# Tuning a minibinder against a DUF1883 domain protein

The binder covered a patch of loops and short strand segments on a DUF1883 domain-containing protein from Polyangium spumosum. All structures and outcomes here were predicted by a model, not measured.

Target: MLLIGSDLFEHGSADCQPRFRASRPWRARAPPCACSTRGAPGDRMDFLKYELDAGPDDIIEVTLSSQANVRLLDSANFQRYRRGASHRCIGGLAKQSPFHLRAPHSGRWYVAIDLGGYKGNVRASVRVLHGHA

Starting binder, 71 residues: MLLVIEFELKDGLSQAYMEEVREKDAERIARRTIREFARRLPLKRARVYVLPSGSPDYWDANYDGRDYDFQ

A model of the two together, with the target as the first chain:
């Protein structure tokens, strides 16, 4: 629903180019502007929130029932995200489940899961695999 | 401008970092951020994109990334 059909990226060139791009590039996705036609201007979007402690040696595992944006944010950036302000995050569009992330430093982290402002349902769970699973 | 840094880790995990920046600051912030992540995570490669704010999709073929490799 949220994700534009992500058929495998295929531009058809079979030249001797390096196969560096075998995996799809991560996309930083700004929510589509179309989602803002549902009501009050400037509305924040719905999201799921999970709080956890993690560090660089842990894997944060997010399990999803469908494709969704997954964002890993520290506390300050989570508050900005929740308010609809500019923020910094780690993550991206999760096209597969489970989706794995690593925090760049130890601390309190928030996982936010959203559909880019589109209505829909996603079920999620988050766990921390300590010391590398 | 939206700064996006795609990180690939040596164990195969990939993830992106995203931050709204001014265009004139983008390269400086990218290099600093990559260095900071490299201190804590086993990076194999990083790829940097600087896109218009509100960009919906990176793989829209209008943007090339800049690669940073780690040994």
């Amino acid at each position: 629903m949220l994700l534009i059909g992500s058929d495998l990226f295929e531009h058809g060139s079979a030249d001797c180019q390096p196969r560096f791009r075998a995996s799809r590039p991560w996309r930083a996705r700004a929510p589509p502007c179309a989602c803002s036609t549902r009501g009050a201007p400037g509305d924040r979007m719905d999201f799921l929130k999970y709080e956890l402690d993690a560090g660089p040696d842990d894997i944060i595992e997010v399990t999803l029932s469908s494709q969704a944006n997954v964002r890993l944010l520290d506390s300050a950036n989570f508050q900005r995200y929740r308010r609809g302000a500019s923020h910094r995050c780690i993550g991206g569009l999760a096209k597969q489940s489970p989706f794995h992330l690593r925090a760049p430093h130890s601390g309190r982290w928030y996982v936010a899961i959203d559909l880019g402002g589109y209505k829909g349902n996603v079920r999620a769970s988050v766990r921390v695999l300590h010391g590398h699973a | 401008m939206l700064l996006v840094i795609e990180f690939e880790l040596k164990d195969g995990l990939s993830q992106a970092y995203m931050e709204e920046v001014r265009e004139k600051d983008a390269e400086r912030i990218a290099r600093r951020t990559i260095r900071e992540f490299a201190r804590r995570l086993p990076l194999k490669r990083a790829r940097v994109y600087v896109l218009p704010s509100g960009s919906p999709d990176y793989w829209d073929a209008n943007y090339d990334g800049r690669d940073y490799d780690f040994q």

The binder's second strand lay along target Arg88 to Gly91 and reached His100 to Arg102, while its helix met Pro56 and Pro104. Below, substituted residues belong to the binder and their contact partners to the target. The starting design served as the first lead.

## The second strand and its surroundings

The first variant changed serine 14 to threonine, glutamate 19 to valine, glutamate 20 to lysine and tyrosine 58 to arginine. Ser14 had touched Trp26 and Glu19 had rested against Arg88; the others had no steady partner. With these substitutions, predicted affinity fell sharply, and no reliable pose emerged. Removing acids and adding bases may have suited this arginine-rich surface poorly.

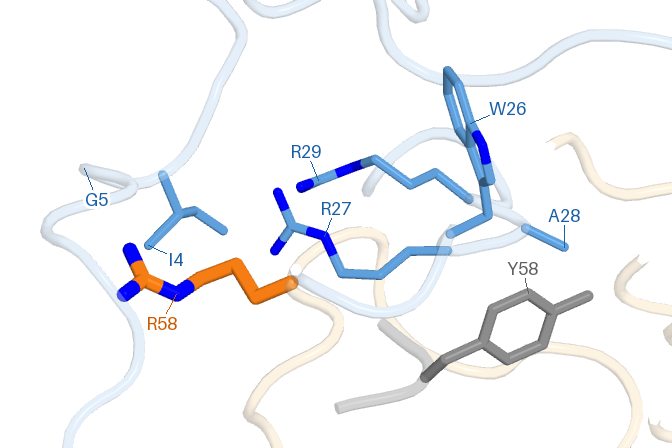
Tyrosine 58 to arginine, overlaid on the earlier pose near target Trp26 and Arg29, with the old side chain gray, the new one orange and target residues blue. Each close-up shows one of several predicted models, with close polar atoms joined by dashes; the discussion ignores those that don't recur across predictions.

Next came glutamate 19 to histidine, beside Arg88, and phenylalanine 37 to asparagine, where the helix met Ile90 and Pro104. This variant was predicted to bind far worse and could not be placed confidently. A small polar amide probably covered that nonpolar patch badly, though either substitution could have been responsible.

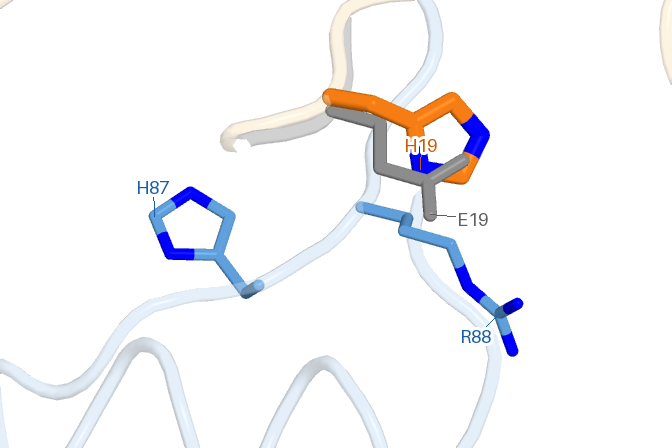
Glutamate 19 to histidine, overlaid on the earlier pose by target His87 and Arg88.

Another variant combined methionine 18 to phenylalanine, glutamate 20 to asparagine, arginine 40 to histidine and arginine 66 to lysine. Met18 had met Cys89 through side chain and backbone, Arg40 had touched Pro56 and Pro104, and the others had no regular contact. In the model, it seemed to bind more strongly and became the current lead, carrying all four substitutions forward.

In a shifted pose, Phe18 kept the backbone hydrogen bond and lay against Pro31, Cys89 and Gly92. Asn20 touched Cys35 and hydrogen-bonded to Ser86, His40 retained only Pro56, and binder Asp60 reached Arg24. Broader packing and the new hydrogen bond plausibly helped, but neither was tested alone.

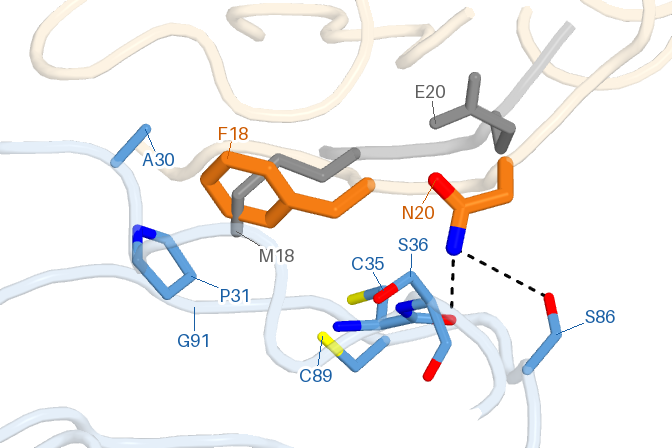
Methionine 18 to phenylalanine and glutamate 20 to asparagine, with target Pro31, Cys35, Ser86 and Cys89.

## The binder's loops and the Arg102 region

Aspartate 11 to arginine and aspartate 57 to leucine replaced residues that had formed salt bridges with Arg102 and Arg29, respectively. Checked in silico, the pair looked like a major downgrade, with no dependable pose. Neither replacement could pair with arginine, and Arg11 likely added repulsion.

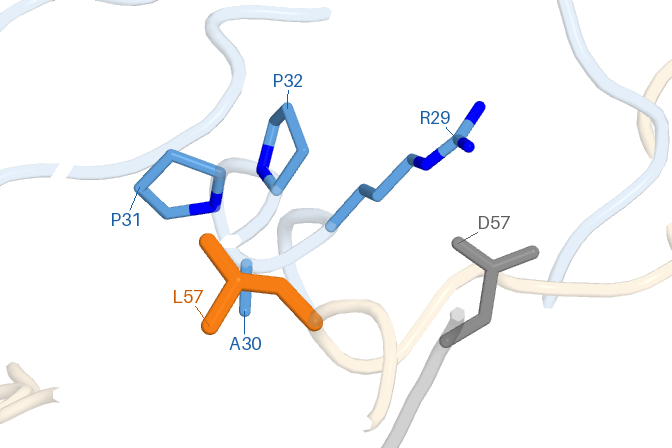
Aspartate 57 to leucine, overlaid on the earlier pose near target Arg29 to Pro32.

Glutamine 15 to tyrosine and alanine 16 to proline came with tryptophan 59 to phenylalanine and aspartate 60 to glycine. Gln15 had touched Ile90 and hydrogen-bonded to the Arg102 backbone, Ala16 had paired backbones with Gly91, and both loop residues had met Arg24. The set appeared to compromise predicted binding severely, leaving the placement uncertain. Proline lacks a backbone amide hydrogen and may have disrupted strand pairing.

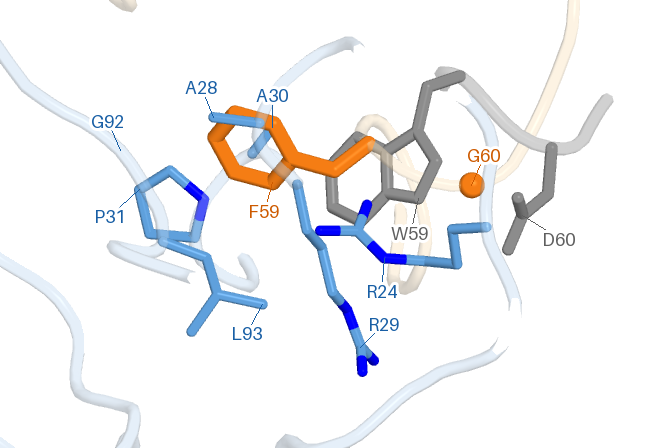
Tryptophan 59 to phenylalanine and aspartate 60 to glycine, overlaid on the earlier pose near target Arg24 and Arg29.

Leucine 13 to arginine altered a contact with His100 and Arg102, while phenylalanine 37 to methionine altered the one with Ile90 and Pro104. Modelled affinity dropped steeply. Met37 kept both partners, and Arg13 hydrogen-bonded to His100 but left Arg102. As the pose shifted, binder Asp11 and Leu41 also lost Arg102, suggesting that a positive charge was unwelcome beside it.

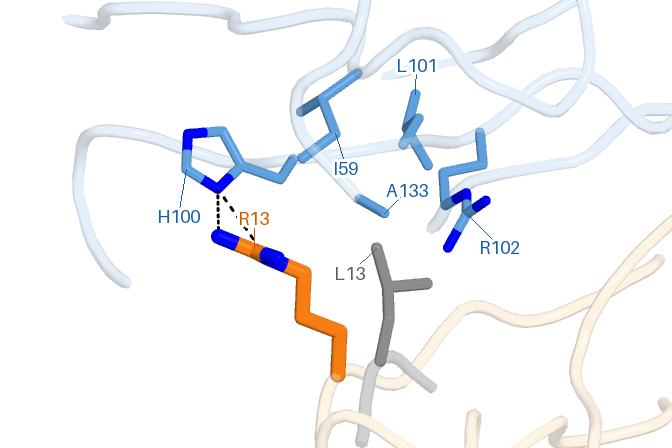
Leucine 13 to arginine, with target His100, Leu101 and Arg102.

## The strand pairing at Cys89 and Gly91

One variant carried phenylalanine 18 to isoleucine, glutamate 19 to tryptophan, tyrosine 49 to valine and aspartate 60 to asparagine. Phe18 had met Pro31, Cys89 and Gly92, Glu19 had met Arg88, and Asp60 had met Arg24; Tyr49 had no lasting partner. It was expected to bind much worse, and its position was unresolved. Losing the ring at 18 and acids near arginines may both have mattered.

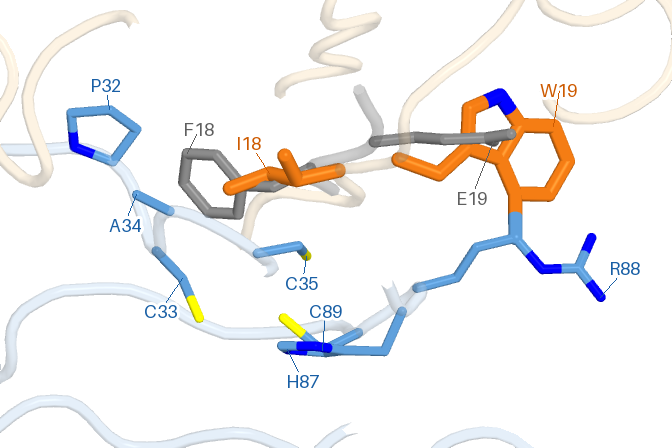
Phenylalanine 18 to isoleucine and glutamate 19 to tryptophan, with target His87, Arg88 and Cys89.

Alanine 16 to isoleucine and phenylalanine 18 to threonine changed the residues whose backbones bonded to Gly91 and Cys89. The computed complex seemed weaker than the current lead's. Both hydrogen bonds survived in a different pose, but Thr18 lacked the ring's packing, so backbone pairing alone was apparently insufficient.

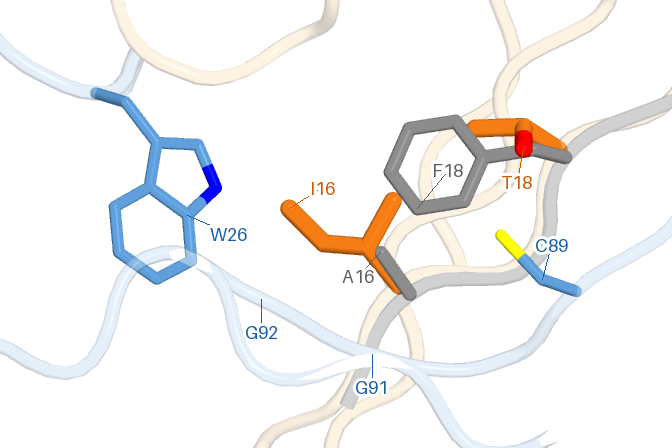
Alanine 16 to isoleucine and phenylalanine 18 to threonine by target Cys89 and Gly91, with the old binder overlaid on the new pose.

Glutamate 19 to lysine reversed the charge beside Arg88, and aspartate 57 to asparagine neutralized the partner of Arg29. In silico, this looked like a large step down, without a trustworthy pose. The binder probably lost electrostatic complementarity to those arginines.

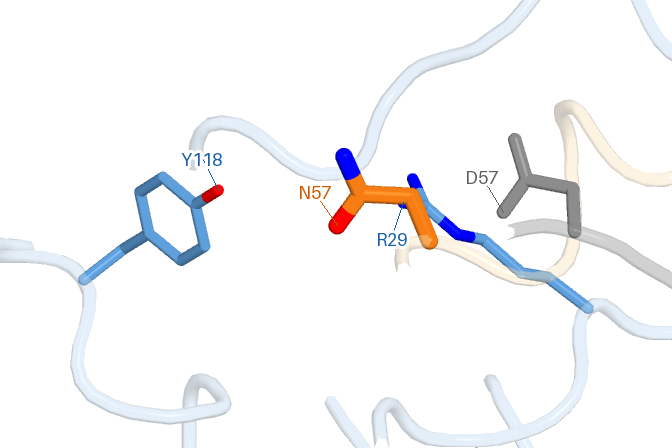
Aspartate 57 to asparagine, overlaid on the earlier pose near target Arg29 and Tyr118.

## The helix and the strand's flanks

Leucine 13 to glutamate, phenylalanine 37 to lysine, histidine 40 to methionine and serine 53 to leucine were made together. Leu13 had touched His100 and Arg102, Phe37 had covered Ile90 and Pro104, and His40 had met Pro56; Ser53 had no stable contact. The prediction pointed to badly impaired binding and offered no firm placement. Charges at 13 and 37 likely substituted poorly for hydrophobic packing.

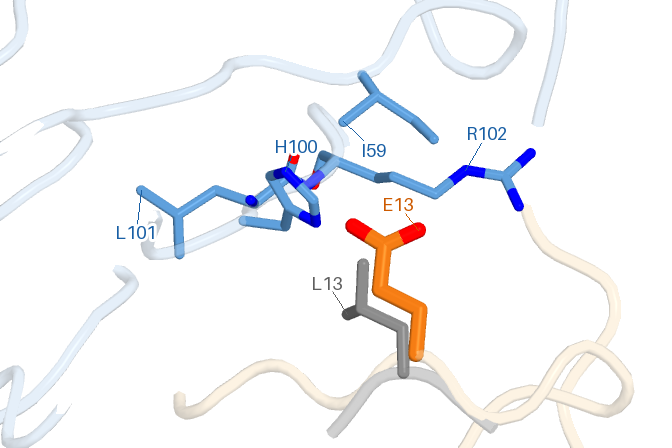
Leucine 13 to glutamate, overlaid on the earlier pose by target His100 and Arg102.

Leucine 9 to isoleucine and proline 42 to arginine, both at Arg102 contacts, accompanied alanine 16 to glutamate, opposite Gly91, and tyrosine 17 to arginine, against Arg88. Predicted affinity fell a long way, and the model found no convincing arrangement. Setting arginines against target arginines may have caused repulsion.

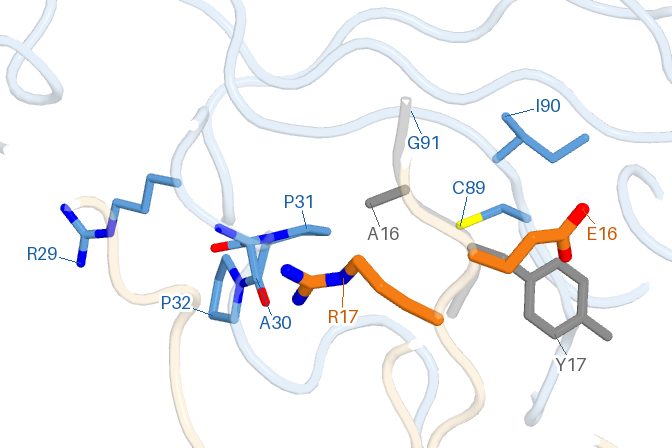
Alanine 16 to glutamate and tyrosine 17 to arginine, overlaid on the earlier pose along target Cys89 to Gly91.

Glutamate 6 to methionine changed a residue with no steady contact in the current lead, and glutamate 19 to threonine changed the neighbour of Arg88. This variant was computed to bind far worse. Thr19 still touched Arg88 and Met6 found no partner, while in the shifted pose binder Asp57 bridged to Arg71 and binder Asp60 left Arg24. The contacts hardly explained the drop, although lost negative charge may have contributed.

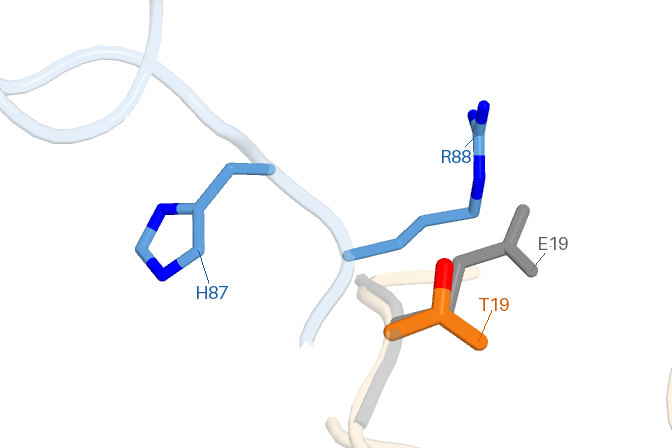
Glutamate 19 to threonine by target His87 and Arg88, with the old binder overlaid on the new pose.

## The aromatic contacts and nearby loops

Phenylalanine 18 to leucine, at the contact with Pro31, Cys89 and Gly92, was paired with proline 56 to threonine, in a binder loop that grazed Arg29. The variant seemed, by prediction, to bind less strongly than the current lead. The pose shifted, Leu18 kept only Cys89, and Thr56 had no consistent partner. Leucine presumably could not match the ring's reach.

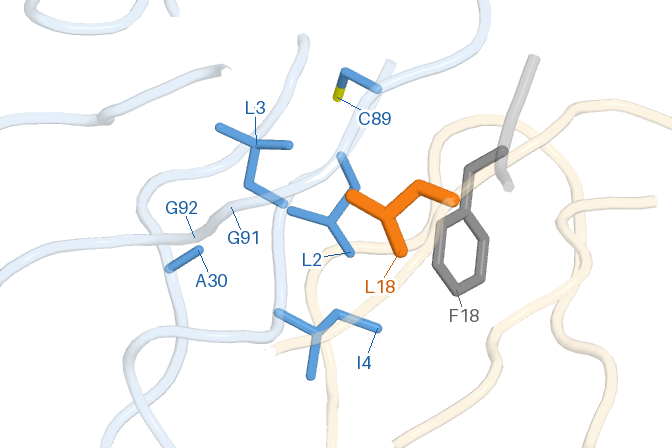
Phenylalanine 18 to leucine, with target Cys89, Gly91 and Gly92.

Alanine 16 to tyrosine enlarged the residue opposite Gly91, and phenylalanine 37 to histidine changed the ring over Ile90 and Pro104. Checked computationally, this looked like a downgrade. Tyr16 kept its backbone bond, but His37 lost Ile90, and binder Leu41 slipped off Arg102 as the pose moved. The more polar ring may have suited the patch less well.

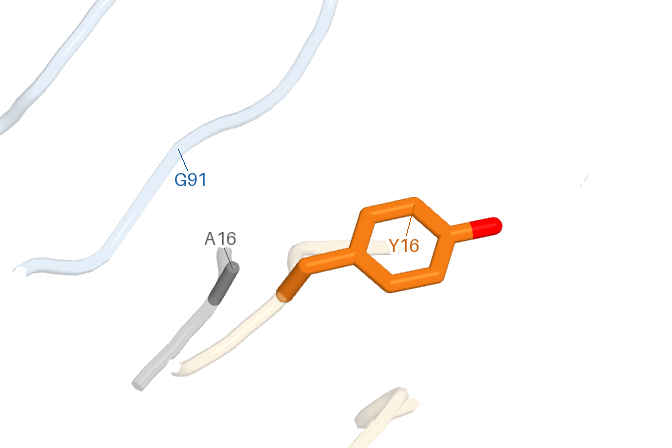
Alanine 16 to tyrosine by target Gly91, with the old binder overlaid on the new pose.

Glutamate 19 to asparagine and proline 42 to methionine replaced contacts with Arg88 and Arg102, respectively. In the calculation, they appeared to weaken binding greatly. The binder took a different pose, with Asn19 still against Arg88 and Met42 unengaged. Losing the charge or proline's rigidity could have been responsible.

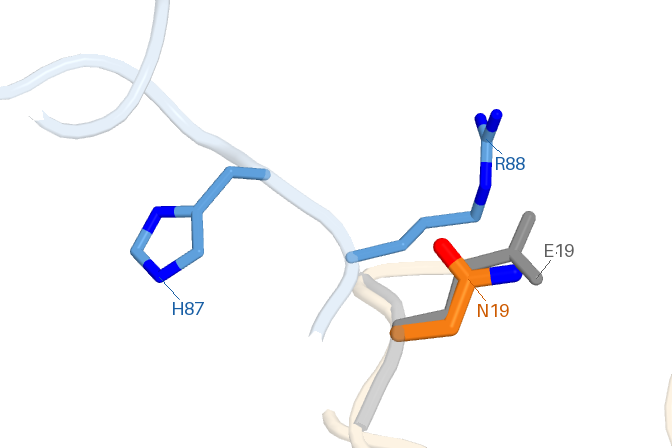
Glutamate 19 to asparagine by target His87 and Arg88, with the old binder overlaid on the new pose.

Tryptophan 59 to glutamate changed a loop residue that rested on Arg24, and aspartate 69 to asparagine changed one without a steady partner. With these substitutions, predicted affinity rose, and both were kept. The pose shifted: Glu59 only brushed Arg19, Asn69 remained unengaged, and binder Asp60 left Arg24. The contacts did not explain the gain, though an acid may have suited the arginine-rich surroundings.

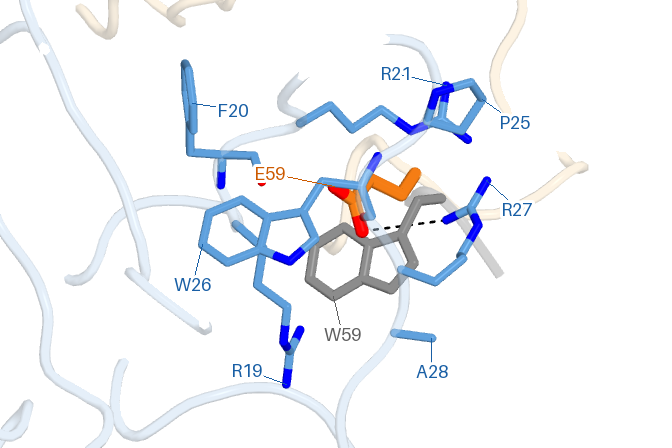
Tryptophan 59 to glutamate, with target Arg19, Arg21 and Arg27.

## What the target surface favored

That variant was the best overall, with a confidently modelled interface and far better predicted binding than the start.

Final binder: MLLVIEFELKDGLSQAYFENVREKDAERIARRTIREFARHLPLKRARVYVLPSGSPDYEDANYDGKDYNFQ

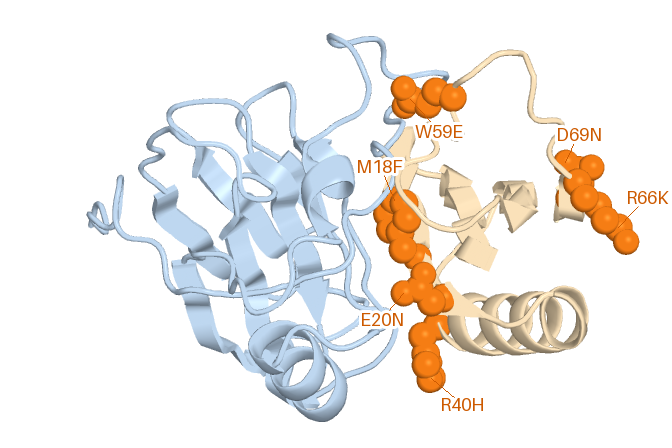
The final complex, with the target pale blue, the binder pale orange and side chains that differ from the start as orange spheres.

The predictions favored a binder strand pairing through Ala16 and Phe18 with target Gly91 and Cys89, flanked by hydrogen bonds from Gln15 to the target's Arg102 backbone and from Asn20 to its Ser86. They preferred phenylalanine at binder 18, and at binder 37 over target Ile90 and Pro104, with binder His40 and Leu41 covering target Pro56.

Around target Arg102, the favored designs kept hydrophobic Leu9, Leu13 and Leu41 and a salt bridge from Asp11. Beside target Arg88, they kept Tyr17 and Glu19; every variant replacing that glutamate fared far worse in the model, though always alongside other substitutions.

With the same caveat, the predictions argued against new positive charges near the target's arginines, charged residues at binder 13 or 37, proline in the pairing strand, and smaller side chains at binder 18.